The target is a uracil-DNA glycosylase-like domain-containing protein from the Bacteroidota/Chlorobiota group: MNTTFAEHVIDFNKNLSYTGNLPEGFEVLNPYLDNPETLTVMQEFYHKYYDDSIRRKFMIGINPSRHGAGVTGVPFTDTKRLKSVCGIKMKSAYTHEVSSVFMYDMIEEYGGADLFYKDIYINSPFPLAIVRKTKNGWLNANYYDDRELFNFVKDFMIETLKKHISLNLDTSEVFVLGKKNADFLSKLNKEAKLFDTMTVLEHPRYIQQYKSKDKQLYIDKYILALKK

The starting design is an 87-residue minibinder: DDDDEFDLILEESAQTVMAILFEMIKGGGSEKEIRAQAAAEAKSAIEKLSEFDDDDDDDDDDEAEANLQRVVKVFSEALKEFEEDHK

Computed backbone of the complex, before any changes:
């Protein structure tokens, strides 16, 4: 029986949970458990773009934003882009996320979503949103924002990356979003020998927030790296 | 490369405003009521974010003003895109 790339990812997401320890003040949010529509739109997305057995390049983010993939279940995709680019409507939420803006501008320049997703699989070492309690409420957190957090989630992230890699990915070169993410992924790779080399690209949020006047330069850099 | 706490608060505030507006549209709110609520929420967020640097006495006045301009820009663009999507 030949299971497709899409079916493997969907099965991974349906069984995804973090049940380990967390430092005080941190929580993990799981949209696949919290909102039935998230499961529906995620399955539609992967069946649309990944219903094959094609070998793909691996692009590695940090962990989902609670307002992007933390709602849609689709990496770097808010509800606006899910509808406007992917043609998939989500009725229970409306989100607009700056990383999604850059990512889908880049995807368009790459050649459109159909071409991009045939070539590239996107995921994260920690594929669930993490939030930290502050005096200003619950804010998005990265897996590396706290040493104790990283130590608690490290083994889960290594096992998660192994599961991603089993999805017929080219591990000779991976594409890592964010310099600090690359530093921590280097530590994981030293321990677990997951991939050979990393090409580091500036994170979409950094570009969109701080480099918007030079956005085309960063789009060109992404395209050059991904299409070589 | 790393997130600034200011930017995280800004992103959370903008998303919170959009979620409130989304629920008002679903509840049948009038365009006038929705615009008034959006303006009120944006003003509240700007005031909250302006207080972020209250205890710093060095030459950060240029940074504080730049942060304020960023807040105004982010909310203006988000609200414009929201209105275009929900006409």
């Amino acid at each position: 029986m030949n299971t497709t790339f899409a079916e493997h990812v969907i099965d991974f997401n349906k069984n995804l949970s973090y049940t380990g320890n967390l430092p005080e003040g941190f929580e993990v949010l799981n949209p696949y458990l919290d909102n039935p529509e998230t499961l529906t739109v995620m399955q539609e997305f992967y069946h649309k773009y990944y219903d094959d057995s094609i070998r793909r390049k691996f692009m590695i983010g940090i962990n989902p934003s609670r307002h992007g993939a933390g709602v849609t279940g689709v990496p770097f995709t808010d509800t606006k882009r899910l509808k406007s680019v992917c043609g998939i409507k989500m009725k229970s939420a409306y989100t607009h996320e700056v990383s999604s803006v850059f990512m889908y501008d880049m995807i368009e320049e790459y050649g459109g979503a159909d071409l991009f997703y045939k070539d590239i699989y996107i995921n994260s070492p920690f594929p669930l949103a993490i939030v930290r309690k502050t005096k200003n409420g619950w804010l998005n957190a990265n897996y590396y924002d706290d040493r104790e957090l990283f130590n608690f989630v490290k083994d889960f992230m290594i096992e998660t990356l192994k599961k991603h890699i089993s999805l017929n990915l080219d591990t000779s070169e991976v594409f890592v979003l964010g310099k600090k993410n690359a530093d921590f992924l280097s530590k994981l790779n030293k321990e677990a020998k997951l991939f050979d080399t990393m090409t580091v690209l500036e994170h979409p949020r950094y570009i969109q927030q701080y480099k918007s006047k030079d956005k085309q330069l960063y789009i060109d850099k992404y395209i050059l790296a991904l299409k070589k | 490369d790393d997130d600034d706490e200011f930017d995280l608060i800004l992103e959370e505030s903008a998303q919170t405003v959009m979620a409130i507006l989304f629920e008002m549209i679903k509840g049948g709110g009038s365009e006038k009521e929705i615009r008034a609520q959006a303006a009120a929420e944006a003003k509240s967020a700007i005031e909250k974010l302006s207080e972020f640097d209250d205890d710093d006495d060095d030459d950060d006045d240029d940074e504080a003003e730049a942060n304020l301009q960023r807040v105004v820009k982010v909310f203006s663009e988000a609200l414009k895109e929201f209105e275009e999507d929900h006409k």

The site includes target loops bearing Ser65 to His67 and Lys91 to Glu97, a strand with Leu139 and Asn140, and helical residues such as Lys80, Arg205, Gln209 and Tyr210. The binder meets it mainly with helices 1 and 3.

All structures and binding effects here are computed, and none has been measured. Each mutant is made from, and compared with, the best design so far, called the template. Mutations are always in the binder.

## Asp2Met

Asp2, in the binder's N-terminal loop, hydrogen-bonds to target Tyr144 and forms a salt bridge with Lys180. Is predicted binding better after Asp2Met, or not?

Prediction: Not better; essentially unchanged. Met2 lies against target His203 and Tyr206, and its backbone hydrogen-bonds to Arg205. The loop seems able to trade polar contacts for nonpolar ones elsewhere. The template stays.

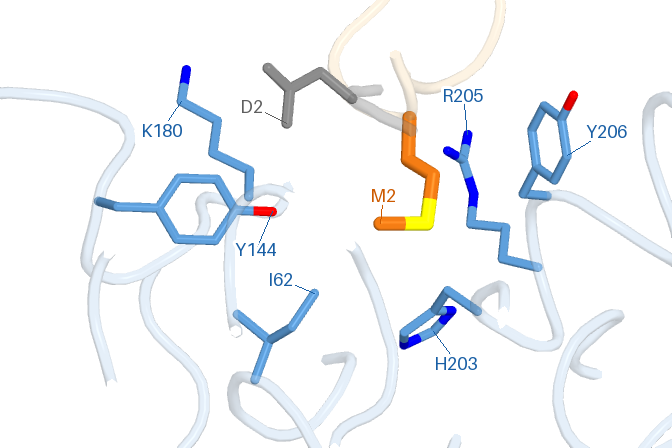
Asp2Met near target Tyr144, Lys180, His203, Arg205 and Tyr206, with the old side chain gray, the new one orange and target residues blue. Here and below, any dashes link polar atoms that lie close in one sampled model; a bond that most other predictions lack is treated as absent in the text.

## Glu11Ala

Glu11, in helix 1, only grazes target Val98, Arg205 and Gln209. Which tag fits the predicted binding of Glu11Ala: better, worse or tie?

Prediction: Worse. The mutant has no reliably placed complex and is dropped. Glu11's faint contacts do not explain the loss.

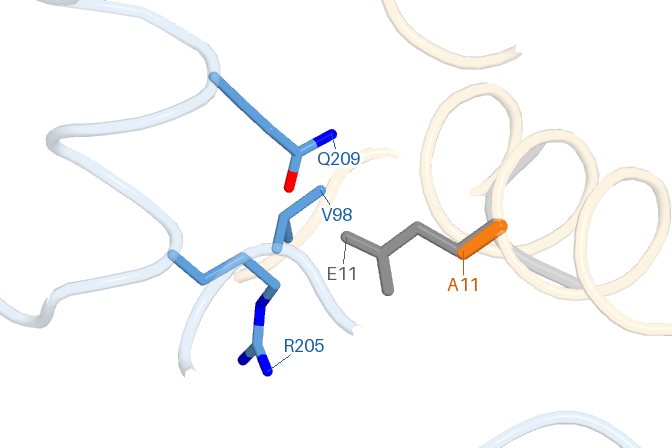
Glu11Ala with target Val98, Arg205 and Gln209.

## His86Ala

His86, in the binder's C-terminal loop, rests against target Tyr94. Is His86Ala expected to be a gain-of-affinity mutation?

Prediction: No, affinity is about the same. Ala86 makes no lasting contact, which suggests that the histidine adds little. The template is kept.

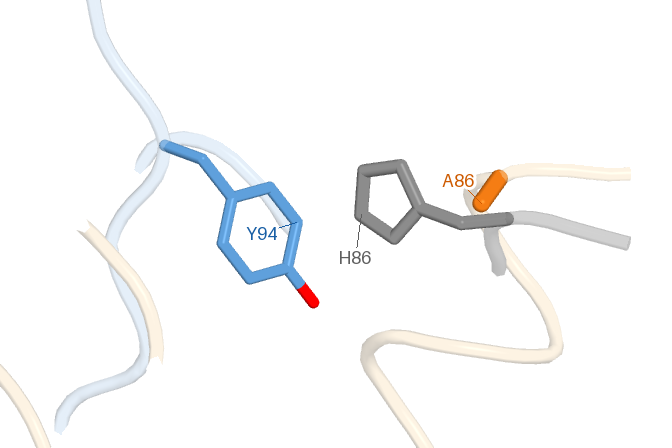
His86Ala beside target Tyr94.

## Asp1Ser

Asp1, at the binder's tip, touches target Gly178 and Lys179 and hydrogen-bonds to the backbone of Lys179 and Lys180. Is the Asp1Ser mutant predicted to bind more strongly?

Prediction: No, it appears comparable. Ser1 merely brushes Lys180, while binder Lys73 gains a hydrogen bond to the backbone of target Gln208. Contacts at a chain end may be too mobile to matter much. Asp1 stays.

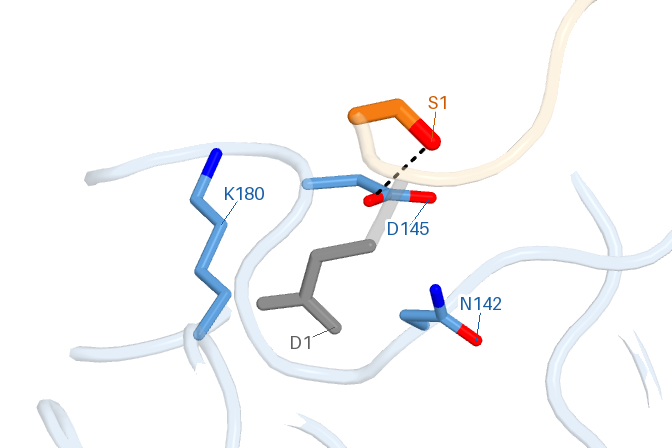
Asp1Ser with target Asn142, Asp145 and Lys180, the old binder laid onto the new pose.

## Phe82Leu

Phe82, in helix 3, sits against target Tyr94. Before Phe82Leu goes on an order sheet, is it expected to hurt binding?

Prediction: No, it is essentially neutral. Leu82 still leans on Tyr94 and hydrogen-bonds to it through the binder's backbone, though binder His86 loses touch with that ring. A nonpolar side chain apparently serves here without being aromatic. The template is unchanged.

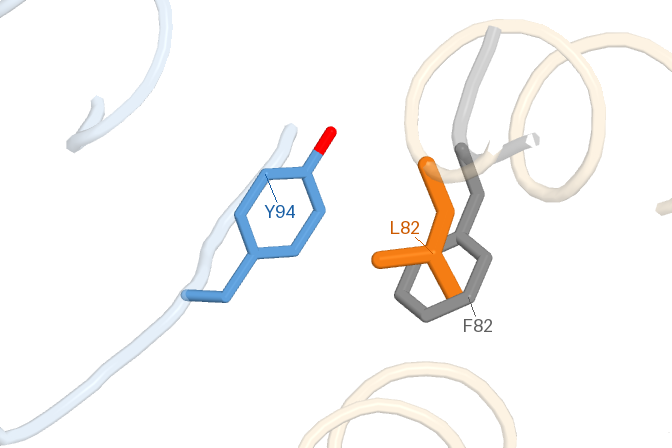
Phe82Leu beside target Tyr94.

## His86Thr

The template's His86 lies against target Tyr94. What is the computed effect of His86Thr on affinity?

Prediction: No discernible effect. Like alanine, the small polar threonine finds no stable partner on the target, again suggesting a dispensable contact. His86 remains.

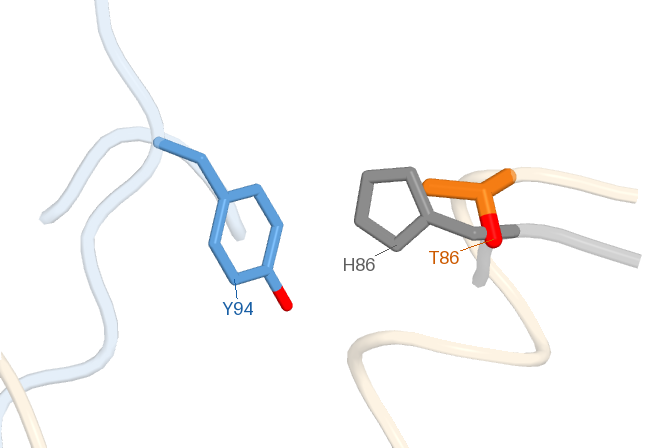
His86Thr beside target Tyr94.

## Gln15Arg

Gln15, in helix 1, lies against target His67 and hydrogen-bonds to the backbone of His96. Is modelled binding better after Gln15Arg, or not?

Prediction: Not better; it is far worse. No dependable binding arrangement emerges, and the mutation is discarded. A long, positively charged arginine may not fit where a neutral amide reaches the target's backbone.

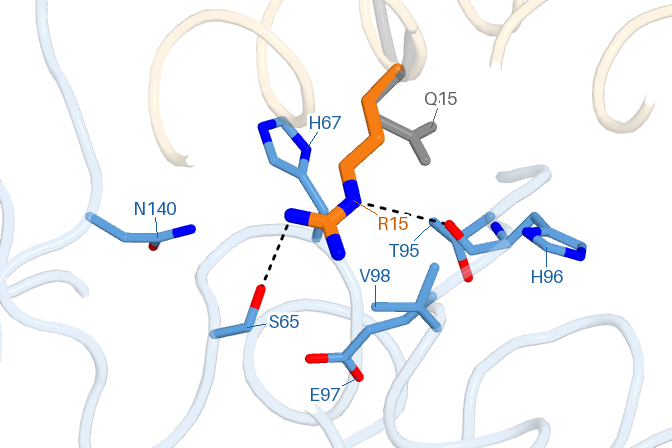
Gln15Arg with target His67, Thr95, His96 and Glu97.

## Asp85Glu

Asp85, in helix 3, forms a salt bridge with target Lys80 and a hydrogen bond with Tyr94, nestling against both. Is Asp85Glu predicted to be better, worse or a tie?

Prediction: Tie. Glu85 pairs with both Lys80 and Lys83 and still touches Tyr94, but loses the hydrogen bond. Either acid seems to suit this lysine-rich patch. The template keeps Asp85.

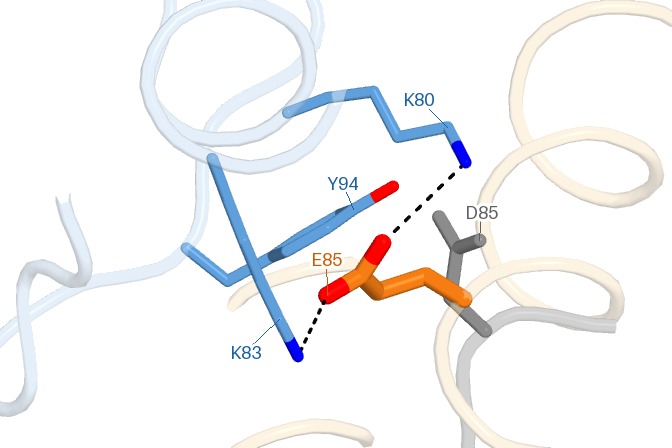
Asp85Glu with target Lys80, Lys83 and Tyr94.

## Phe82Glu

The template's Phe82 presses on the ring of target Tyr94. Does Phe82Glu bring a predicted gain in affinity?

Prediction: No, it reduces affinity. The complex cannot be modelled with confidence, and Phe82 stays. Since leucine is tolerated, the likely problem is a charge placed where nonpolar surface meets the tyrosine.

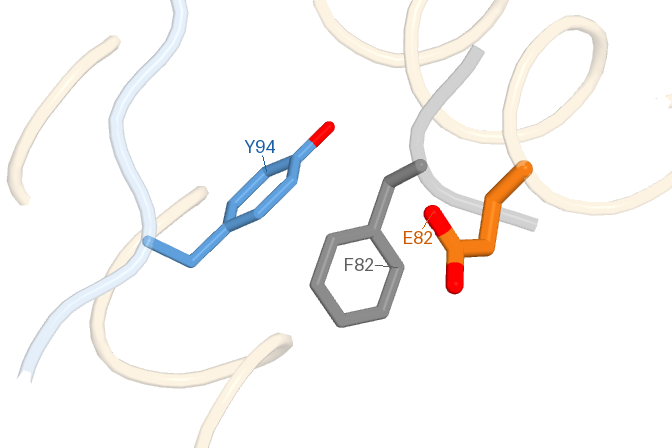
Phe82Glu beside target Tyr94, the mutant laid onto the template's pose.

## Phe22Leu

Phe22, in helix 1, covers target Ala93 and Tyr94. Is the Phe22Leu mutant predicted to bind more strongly?

Prediction: No, it appears much the same. Leu22 retains Ala93 but no longer reaches Tyr94. Binder Glu81 gains a hydrogen bond from its backbone to Tyr94 and stops packing against His96. A smaller nonpolar group seems adequate, but the template stays.

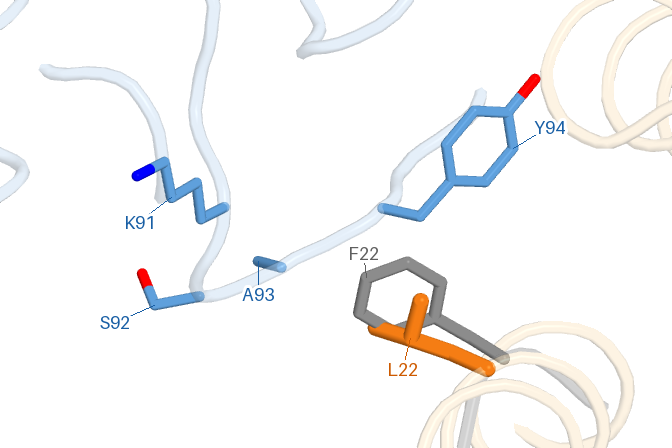
Phe22Leu with target Lys91, Ser92, Ala93 and Tyr94.

## Ala14Val

Ala14, in helix 1, has no consistent contact with the target. Would someone ordering Ala14Val expect it to hurt binding?

Prediction: No, it helps greatly, and this mutant becomes the template. Val14 has no consistent target contact either. However, binder Glu11 now hydrogen-bonds to target Ser65 and Asn140, and binder Arg70 to Tyr210. The effect looks indirect: the bulkier side chain may adjust the binder's own packing and seat its helices better.

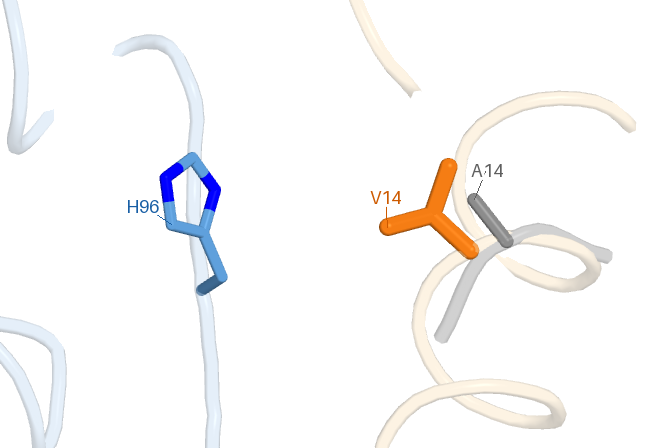
Ala14Val near target His96.

## Leu8Asp

In the Val14 template, Leu8 of helix 1 rests on target Leu139 and Asn140. How does Leu8Asp affect computed affinity?

Prediction: Affinity increases, and Asp8 is carried forward. It forms salt bridges with target Arg132 and Arg205 while still touching Leu139. Binder Arg70 loses its hydrogen bond to Tyr210, and binder Asp4 comes near the like-charged target Asp145. Pairing with the arginines, which leucine cannot do, probably outweighs these costs.

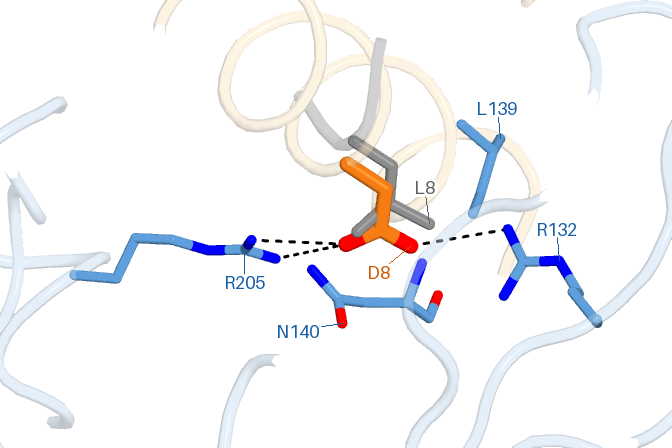
Leu8Asp with target Arg132, Leu139, Asn140 and Arg205.

## Arg70Phe

Arg70, in helix 3, lies along target Gln209 and Tyr210. Is predicted binding better after Arg70Phe, or not?

Prediction: Not better; it is worse. Phe70 meets Gln208 and Gln209 but leaves Tyr210. Binder Asp7 also stops packing against Tyr210, and binder Glu77 loses a hydrogen bond to Gln208. A flexible, polar arginine probably suits this glutamine-lined surface better than a rigid ring. Arg70 is retained.

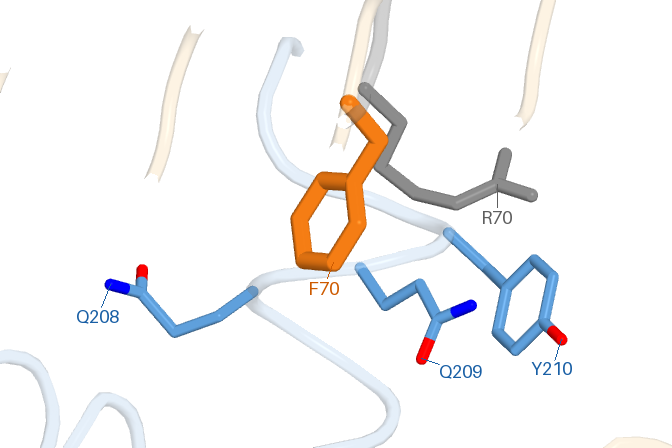
Arg70Phe with target Gln208, Gln209 and Tyr210.

## Ala78Leu

Ala78, in helix 3, sits against target His96. Which tag does Ala78Leu earn for predicted binding: better, worse or tie?

Prediction: Worse, by a wide margin. Leu78 still touches His96, but binder Glu81 no longer packs there, and binder Glu77 and Glu12 lose contacts with target Gln208 and Leu139, respectively. The larger side chain may wedge the surfaces apart. Ala78 stays.

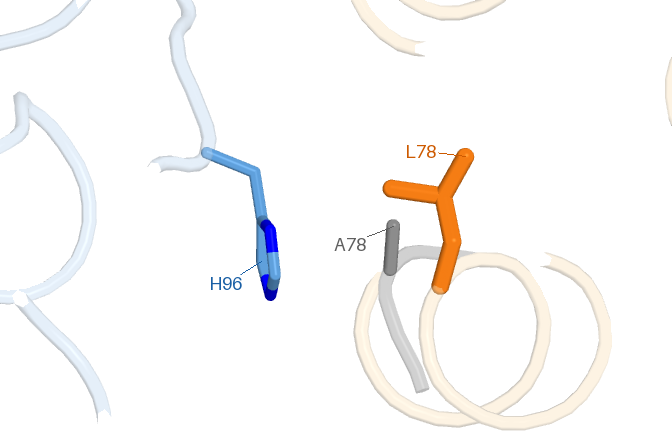
Ala78Leu beside target His96.

## Leu10His

Leu10, in helix 1, has only a glancing contact with target Gln209. Is Leu10His expected to be a gain-of-affinity mutation?

Prediction: No, it reduces affinity sharply. The mutant finds no convincing position on the target and is set aside. So slight a contact cannot explain this; a polar ring may disturb the binder's own hydrophobic packing.

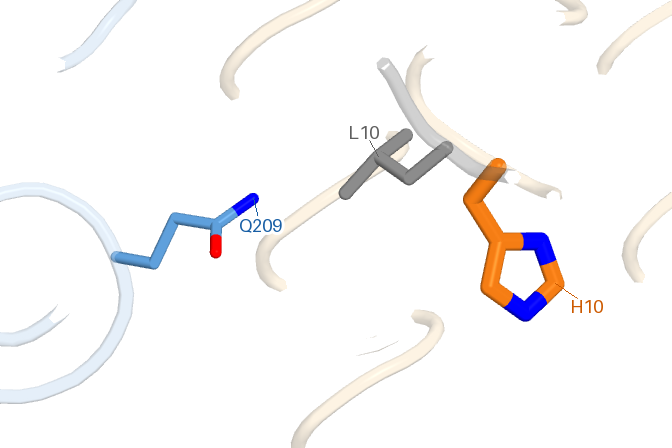
Leu10His near target Gln209.

## Glu11Ala on the Val14, Asp8 template

Glu11 now hydrogen-bonds to target Ser65 and Asn140 and pairs with Arg205, but lies near the like-charged Glu97. Is this Glu11Ala mutant predicted to bind more strongly?

Prediction: No, it appears comparable, and Glu11 is kept. Ala11 just skims target His67. Relief from Glu97 may offset the lost bonds, or the improved template may better absorb a change that weakens the starting design's predicted binding. Contacts alone do not account for both results.

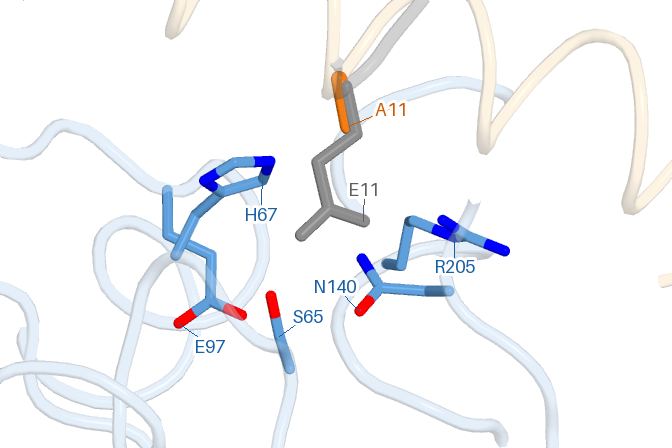
Glu11Ala with target Ser65, His67, Glu97, Asn140 and Arg205.

## His86Asn

His86 still touches target Tyr94 in this template. If His86Asn is ordered, is binding expected to suffer?

Prediction: No, the change is essentially neutral. Asn86 holds no persistent contact, while binder Arg70 gains a hydrogen bond to the backbone of target Gln209. As with alanine and threonine, this position seems to matter little. The template stands.

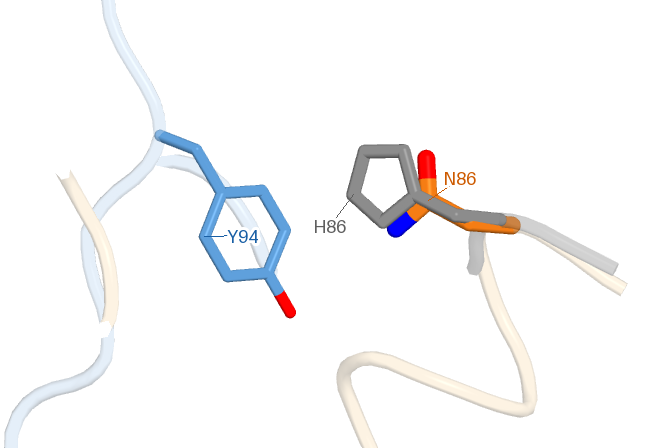
His86Asn beside target Tyr94.

## Gln15Asn

Gln15 now touches target His67 and Thr95 and hydrogen-bonds to the backbone of His96. What does Gln15Asn do to modelled affinity?

Prediction: Affinity increases, and the mutant becomes the template. Asn15 keeps the His67 contact and the hydrogen bond. Binder Val14 and Glu77 now pack against His96, and binder Arg70 bonds to the backbone of Gln209, although binder Glu5 and Asp8 leave Leu139. The shorter amide may let the helices settle closer to His96, consistent with the poor showing of the longer arginine.

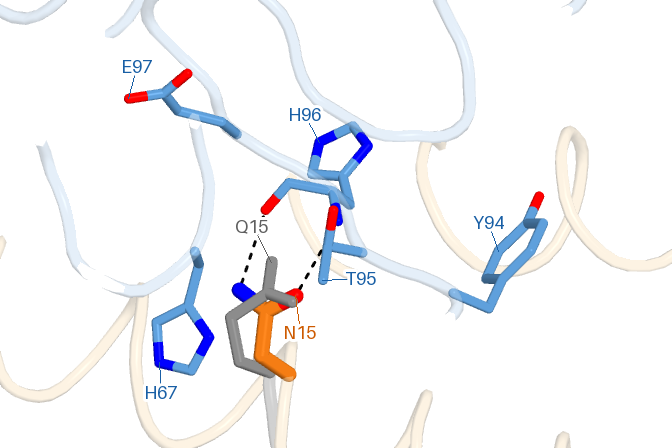
Gln15Asn with target His67, Tyr94, Thr95, His96 and Glu97.

## What this target wants

The best design combines Leu8Asp, Ala14Val and Gln15Asn. It has a confidently modelled interface and is predicted to bind far better than the start.

Its sequence is: DDDDEFDDILEESVNTVMAILFEMIKGGGSEKEIRAQAAAEAKSAIEKLSEFDDDDDDDDDDEAEANLQRVVKVFSEALKEFEEDHK

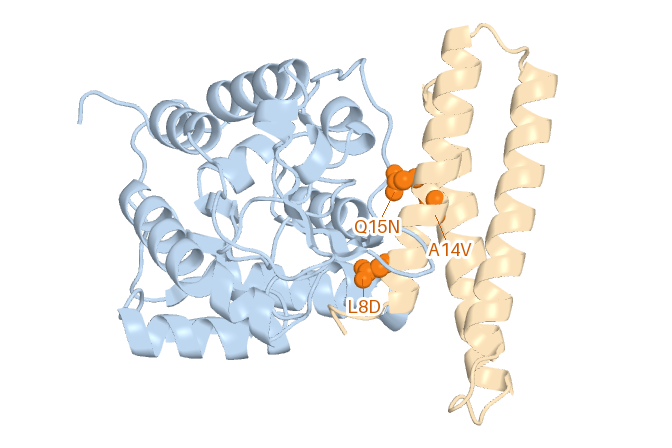
The whole final complex, with the target pale blue, the binder pale orange and side chains that differ from the start as orange spheres.

The predictions favor a close fit around target His96: valine at binder position 14, a short neutral amide at 15 and a small alanine at 78. Binder Glu77 and Glu81 also hydrogen-bond to this histidine, though neither is varied here.

Beside target Ala93 and Tyr94, the predictions favor nonpolar side chains, with phenylalanine or leucine serving at binder positions 22 and 82. The target's basic patches suit acids: aspartate at position 8 for Arg205, and aspartate or glutamate at 85 for Lys80. Binder Asp7 and Glu12, also unvaried, meet target Tyr210 and Arg66, respectively. Positions 1, 2 and 86 tolerate the replacements tried, while the value of Glu11 depends on the template.

The predictions argue against arginine at binder position 15, leucine's bulk at 78, a negative charge at 82, phenylalanine in place of Arg70 and histidine in place of Leu10. They also favor care with residues that hardly meet the target, since mutations at positions 10 and 14 produce some of the largest computed effects.